User: What do the target and the starting design look like, and how do they fit together?

Target, a bacterial FkbM family methyltransferase: MTIKLIDVGAANYKLEERWLFLQHNVDVVLFEPDLRSYKELSSEGANIYNFALGEKTTVQQLNLTRKKECSSFYTPNMKYLSKFPNKDRWDIVGCVDVNVRTLDSFDLDAEFIKLDTQGSELDILKGAEKTIKSVLGLQVEVSFLEIYQDQPLFGEVCEFLLSHGFEFFEFITEYRYGRKELNRKGQLAFADALFLRPPELVEKMSLEKQKKYTSIVKAYGKEDLAI

Starting design, an 86-residue minibinder: GTTKTELVEKEIPYGNVRFLATLQRDDDGDIWLAVKFRNEADEDDKRPGFAAFQPLTPDEARALTAEKLAAMTGEEFLAFLRTLKR

Backbone model:
Amino acid sequence: MTIKLIDVGAANYKLEERWLFLQHNVDVVLFEPDLRSYKELSSEGANIYNFALGEKTTVQQLNLTRKKECSSFYTPNMKYLSKFPNKDRWDIVGCVDVNVRTLDSFDLDAEFIKLDTQGSELDILKGAEKTIKSVLGLQVEVSFLEIYQDQPLFGEVCEFLLSHGFEFFEFITEYRYGRKELNRKGQLAFADALFLRPPELVEKMSLEKQKKYTSIVKAYGKEDLAI
Amino acid sequence: GTTKTELVEKEIPYGNVRFLATLQRDDDGDIWLAVKFRNEADEDDKRPGFAAFQPLTPDEARALTAEKLAAMTGEEFLAFLRTLKR
């Protein structure tokens, strides 16, 4: 029995340890709009598509930043970022047009979604309303600060997912910035948020989905949800 | 396409998981780590999981040389994976 994990975002791919030791194989589905990165991952055997994800099928300009992982369809909020150290990571060094598709256009039957797309998370979710019907949970990187101009914040992402039958469970990882000293971090800037279907909804799904749900919630330390 | 030269490929068992770790050098001299994994308890004959693909920092490359990877136990390898930055 294989768990399908959709993992969207970040240039340096690393799967979190919780996914390595399930009693199931994990098929990770990746999306990489950069042709060179796509070819490298594809040549290594990754299950990968040469598209970015969004609310609509379109061509969209991606801002390339000095630190590759900060690249985004959104514009870095440099005035705000100047309050923190290392703002040069967000310096735009170029831009590229990329092909964007909705997640729904791929007709995927997946159990879990991880999103870390530097501001595009809600856009992707709006293009995924069909796909998320069968999804058991999401880990979504959410922002509490406008790191990118006009990016949706945690409240908007949370409201969307709750309206689609998910519940918020916790922040898995919190990322904090200090204003004056590099080794001081206090203000919560962004976090990885865990959203799960309540087990009462999953009990109405197939036995296969129920078994996968149990494995996933145990991997996140939520043993009380196991079916 | 990108040209990378394989330095070492090591199959590493740990518990019920079998890793396949590959170190490669690219044209610019950067060292890359690719990691796949398979759960030994899963009887499905499906594509192995894809655990990592990234260039190593100079410190990471010094910590994971081809010689070290070739001799590495599963416990040592998992400890190294925990140190990787995203």

Expert: The structures and each mutation's effect on binding are computed, not measured. The binder's fourth strand pairs with a target loop, its Ala51 and Phe53 making backbone hydrogen bonds to the target's Leu15 and Tyr13. Binder residues Tyr14, Val17, Phe19, Phe37 and Leu78 cover a hydrophobic patch formed by the target's Leu15, Leu20 and Phe21. Binder Lys4, Arg82 and Arg86 form salt bridges with target Glu40, Glu17 and Asp7, respectively.

User: Taking that as the baseline, what does F37L/L78F/R86I do?

Expert: It ranks far worse, with no reliable pose predicted. The mutations shrink the side chain against target Leu15 and Leu20, enlarge the one against Glu17 and Phe21, and remove the charge paired with Asp7. Any of these could be responsible.

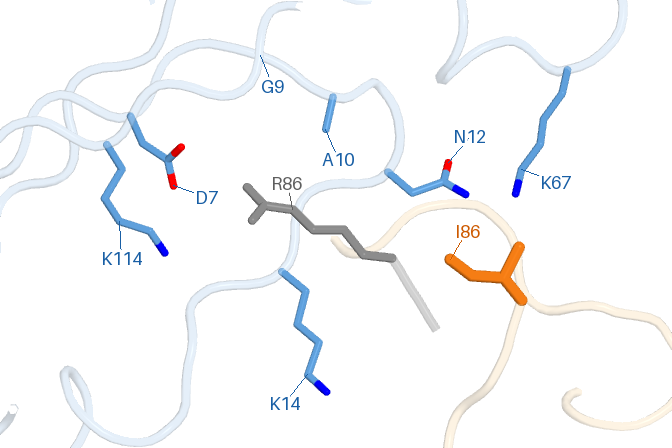
R86I near target Asp7 and Lys114, laid onto the baseline pose, with the old side chain gray, the new one orange and target residues blue. Throughout, dashed lines are the polar contacts of just the one model drawn; the text counts only contacts that most of the models share.

User: What about F50L?

Expert: Predicted affinity rises, and this candidate becomes the baseline. Leucine keeps the backbone hydrogen bond to target Tyr13 and the packing against Tyr13 and Glu44, but no longer reaches Leu41 or Ala46. Binder Lys36 also loses its hydrogen bond to target Glu44, and binder Arg47 its salt bridge to target Asp27. Lost contacts don't explain a gain, though a smaller side chain may let the strand settle more comfortably.

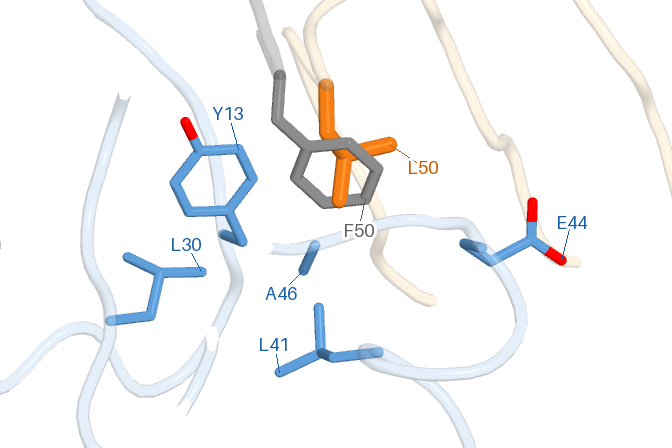
F50L among target Tyr13, Leu41, Glu44 and Ala46.

User: And N39R/D45E/R82K?

Expert: The candidate underperforms badly in silico, and its placement is uncertain. In the baseline, binder Asn39 hydrogen-bonds to the backbone of target Leu22, Asp45 bonds through its own backbone to target Asn25, and Arg82 pairs with target Glu17. Arginine may be too long to replace Asn39, but its effect isn't isolated.

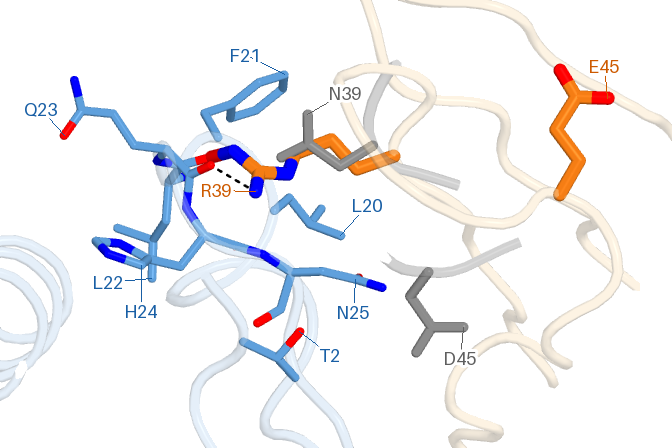
N39R and D45E near target Leu22, Gln23 and Asn25.

User: How does D42N fare?

Expert: It ranks about the same, so the baseline stays. Asparagine still rests against target Asn25 and adds a hydrogen bond to it, while binder Phe19 loses contact with target Phe21. The negative charge seems dispensable.

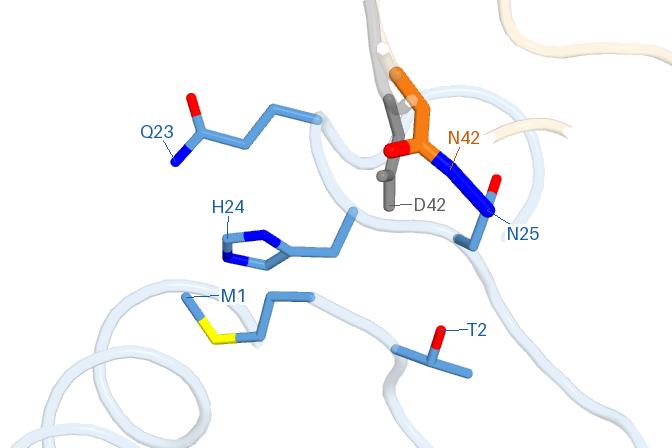
D42N beside target His24 and Asn25.

User: What happens with K36D/Q54M/R86Q?

Expert: These mutations are predicted to destabilize the complex severely, leaving no dependable pose. In the baseline, binder Lys36 only grazes target Glu44, Gln54 lies against target Asn12, and Arg86 contacts target Asp7, Ala10 and Lys14. Two positive charges disappear beside target acids, which could matter at either site.

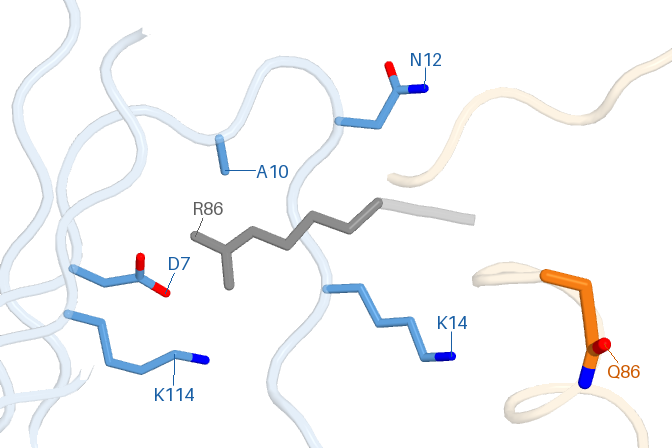
R86Q near target Asp7, Ala10 and Lys14, laid onto the baseline pose.

User: And K36D alone?

Expert: It too ranks far worse, without a convincing pose. Although the lysine hardly touches target Glu44, aspartate would put a negative charge near that acid, so repulsion is a plausible cause. This mutation could account for the previous result by itself, leaving Q54M and R86Q unjudged.

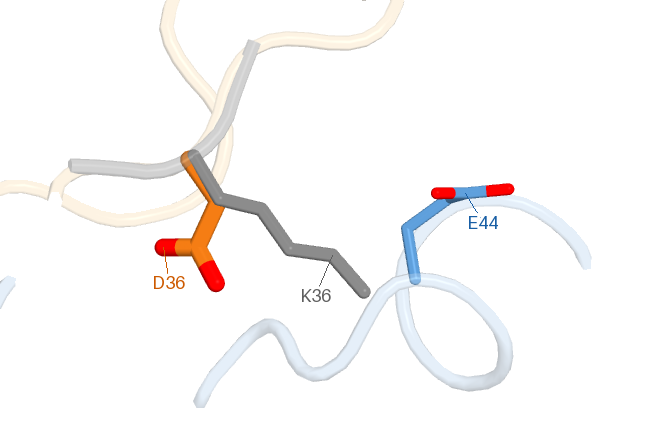
K36D near target Glu44, laid onto the baseline pose.

User: What does L50P/F53L/L78V give?

Expert: Predicted affinity falls sharply, and no pose is trustworthy. Binder Leu50 and Phe53 both hydrogen-bond through their backbones to target Tyr13, and proline, lacking an amide hydrogen, could disrupt that strand. The other mutations shorten side chains facing target Leu41 and Phe21, so the cause may be shared.

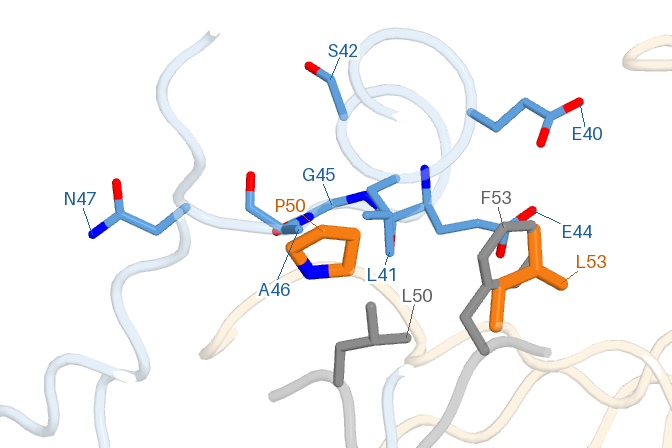
L50P and F53L near target Glu40, Leu41 and Glu44, laid onto the baseline pose.

User: How about T2M/Q24K/D42N/L78M?

Expert: This candidate outperforms the baseline in silico and replaces it. Binder Lys24 turns a hydrogen bond with target Glu44 into a salt bridge. Asn42 hydrogen-bonds to target Asn25 and the His24 backbone, Met78 preserves the packing against target Glu17 and Phe21, and Met2 makes no lasting contact. Binder Phe19 again loses target Phe21. Since D42N alone makes little difference, the salt bridge is an appealing explanation, though unproven.

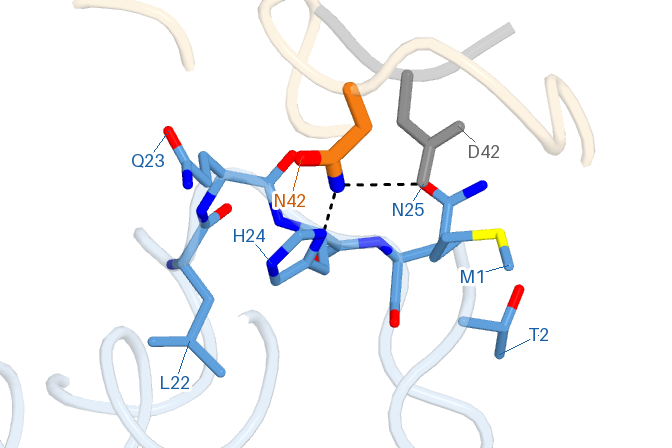
D42N beside target Gln23, His24 and Asn25.

User: What about F19H/F37L/F53Y?

Expert: The combination is expected to hurt greatly and yields no reliable pose. Binder Phe19 and Phe37 both cover target Leu20, which would now face a more polar ring and a smaller side chain. Tyr53 adds a hydroxyl near target Glu40, Leu41 and Glu44. F37L now appears in two heavy losses, but never alone.

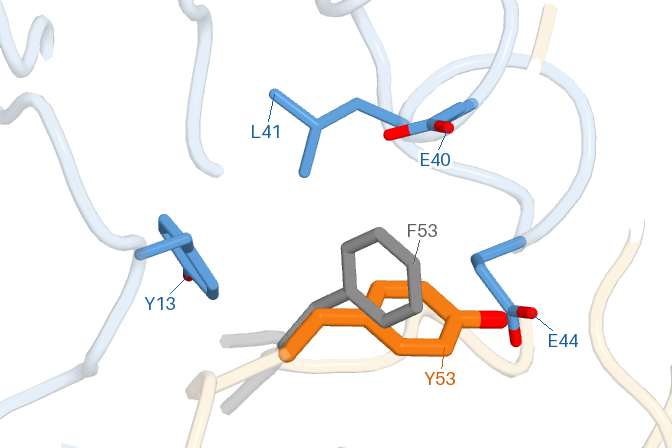
F53Y near target Tyr13, Glu40, Leu41 and Glu44, laid onto the baseline pose.

User: And L50R/F53V/L81M/R82K?

Expert: It ranks far worse, with the binder's position unresolved. Arginine puts a long, charged side chain where leucine meets target Tyr13, and valine offers less surface to target Leu41. The other mutations alter residues bonded to target Lys14 and Glu17. Poorer packing along the fourth strand is one possible cause.

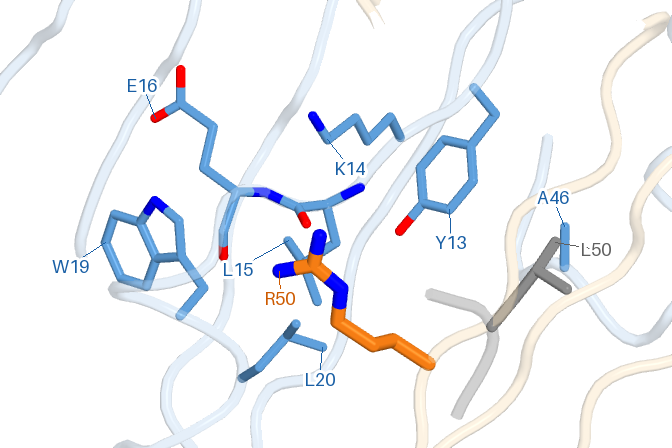
L50R near target Tyr13, Leu15 and Leu20, laid onto the baseline pose.

User: What comes of M2L/D45E/F53M/R82Q?

Expert: Predicted affinity falls. Binder Met53 retains phenylalanine's contacts and Leu2 stays clear of the target, but Gln82 reduces the salt bridge with target Glu17 to a hydrogen bond. Glu45 keeps its backbone bond to target Asn25 while losing the packing there, and binder Ala34 meets target Glu44 as Leu50 leaves it. The lost charge pair may contribute.

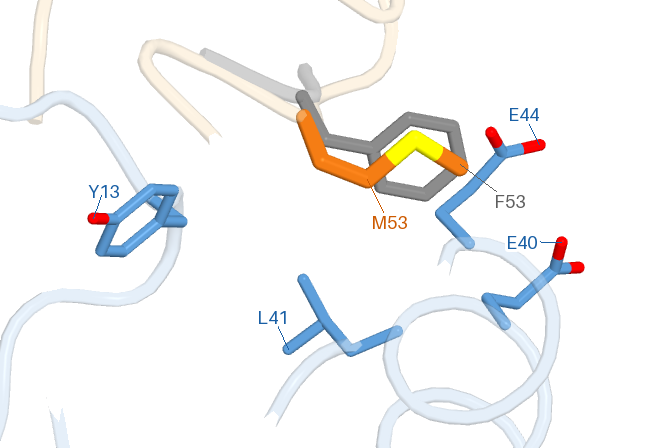
F53M among target Tyr13, Glu40, Leu41 and Glu44.

User: How does E6V/G15R/E60Q do?

Expert: It is predicted to stabilize the complex and becomes the baseline. Binder Arg15 lies against target Phe21, where glycine had no steady contact. Neighboring Asn16 now touches that ring too and hydrogen-bonds to the backbone of target Phe21 and Leu22. Val6 and Gln60 make no lasting target contacts, so G15R looks the likeliest contributor, although removing two negative charges could also matter.

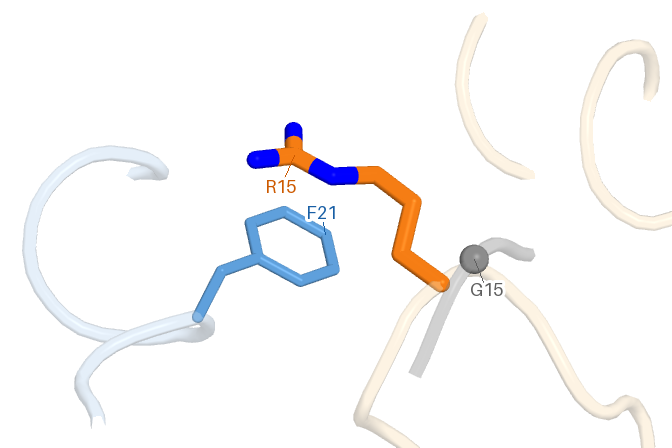
G15R beside target Phe21.

User: What about T3E/K10N/P55R?

Expert: The ranking hardly moves, and the baseline stays. Binder positions 3 and 10 remain off the interface. Arg55 replaces a proline that brushes target Asn12 and approaches the like charge of target Lys68, while binder Asn39 gains a hydrogen bond to the target's His24 backbone.

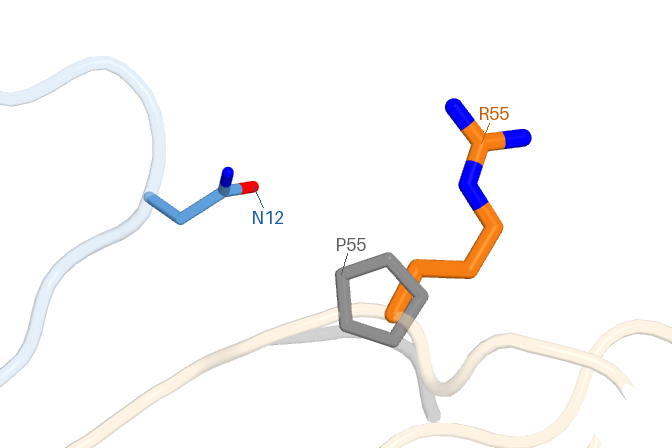
P55R near target Asn12.

User: And A66P?

Expert: It is expected neither to help nor to hurt, so it isn't kept. Neither side chain contacts the target from this position in the binder's second helix.

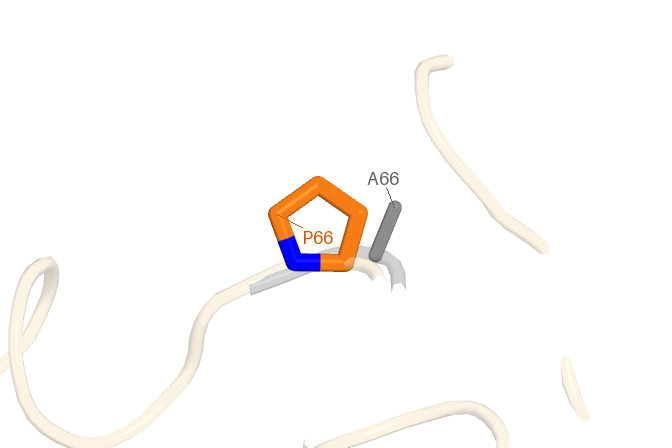
A66P, with no target residue close enough to be drawn.

User: What does V8I/P13L/P55R do?

Expert: Predicted affinity is essentially unchanged, and the baseline holds. None of the new side chains contacts the target steadily. Binder Asn16 loses its contacts with target Phe21 and Leu22 at no evident cost, suggesting they aren't essential.

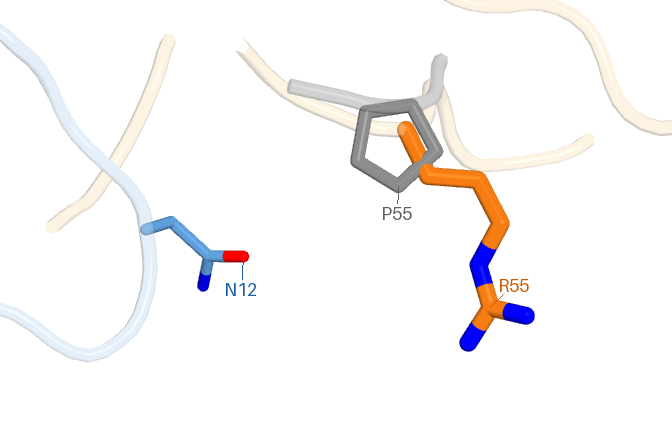
P55R near target Asn12.

User: And E43V/D44E/A66P?

Expert: This candidate ranks level with the baseline and isn't adopted. The binder's Asp44 only skims target Met1 and Asn25, and none of the replacements makes a lasting contact. This part of the loop appears tolerant.

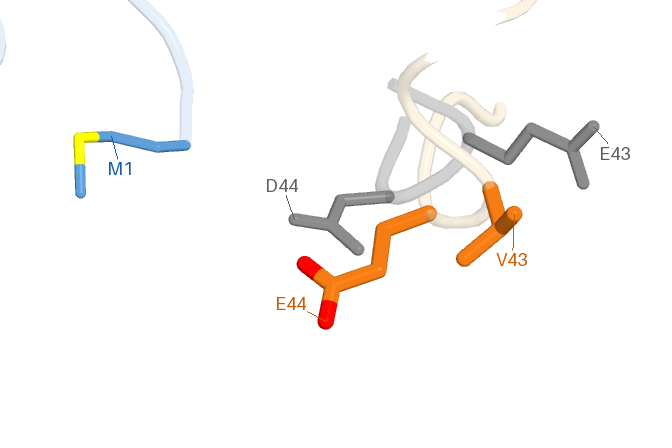
D44E and E43V near target Met1.

User: How does M2R/K24F/A52G/K85R fare?

Expert: It underperforms in silico. Binder Phe24 gives up the salt bridge with target Glu44, and binder Lys4 switches to that acid from Glu40. Arg2 pairs with Glu40 instead, but sits near the positive target Arg36. Gly52 and Arg85 remain marginal contacts, while binder Leu84 stops packing against target Lys14. The result fits a useful role for Lys24 without isolating it.

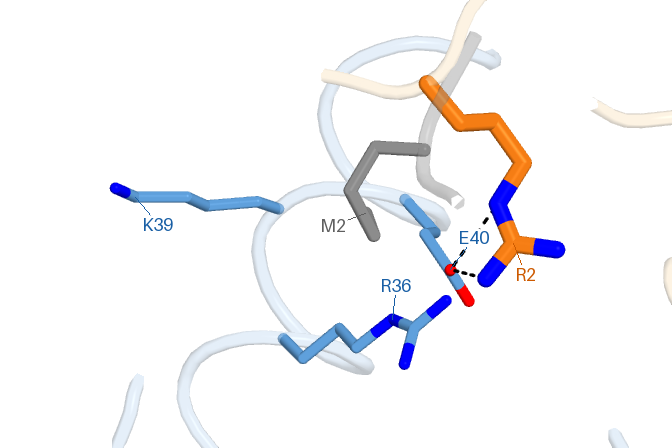
M2R near target Arg36, Lys39 and Glu40.

User: What about A34F?

Expert: It ranks worse. Alanine only brushes target Glu44, whereas phenylalanine presses against both Glu40 and Glu44, and binder Asp45 gains a hydrogen bond to target Asn25. However, binder Leu50 loses its contact with Glu44. The bulky ring may crowd this acidic surface without offering a complementary charge.

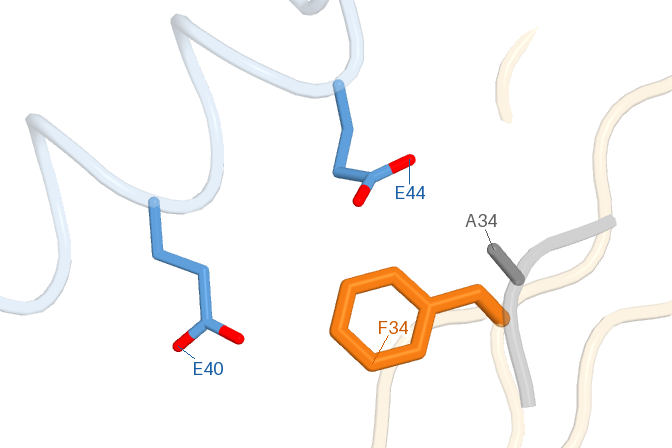
A34F against target Glu40 and Glu44.

User: Which design comes out best, and what does this target want?

Expert: The best carries T2M/E6V/G15R/Q24K/D42N/F50L/E60Q/L78M. It ranks far better than the start, and its interface is predicted with confidence.

Final design: GMTKTVLVEKEIPYRNVRFLATLKRDDDGDIWLAVKFRNEANEDDKRPGLAAFQPLTPDQARALTAEKLAAMTGEEFMAFLRTLKR

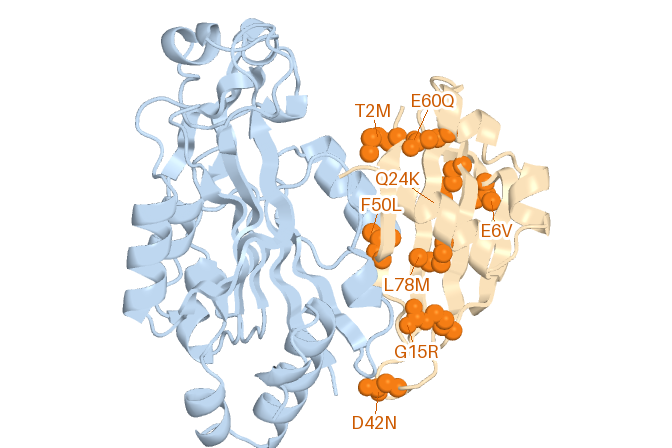
The final complex, with the target pale blue, the binder pale orange and side chains that differ from the start as orange spheres.

The predictions favor a fourth strand that pairs with target Tyr13 and Leu15 through binder positions 50, 51 and 53, with leucine preferred to phenylalanine at 50 and Phe53 retained. They favor covering the target's Leu15, Leu20 and Phe21 with binder Tyr14, Val17, Phe19, Phe37 and Met78, joined by Arg15. Around that core, they favor positive side chains facing target acids: Lys4 at Glu40, Lys24 at Glu44, Arg82 at Glu17 and Arg86 at Asp7. Most of these preferences rest on contacts and combined mutations.

The clearest things to avoid, each computed alone, are aspartate at binder position 36 and phenylalanine at 34, both near target Glu44. Proline or arginine at 50 and smaller or more polar side chains at 19, 37 and 53 are also suspect, though they appear only in combinations.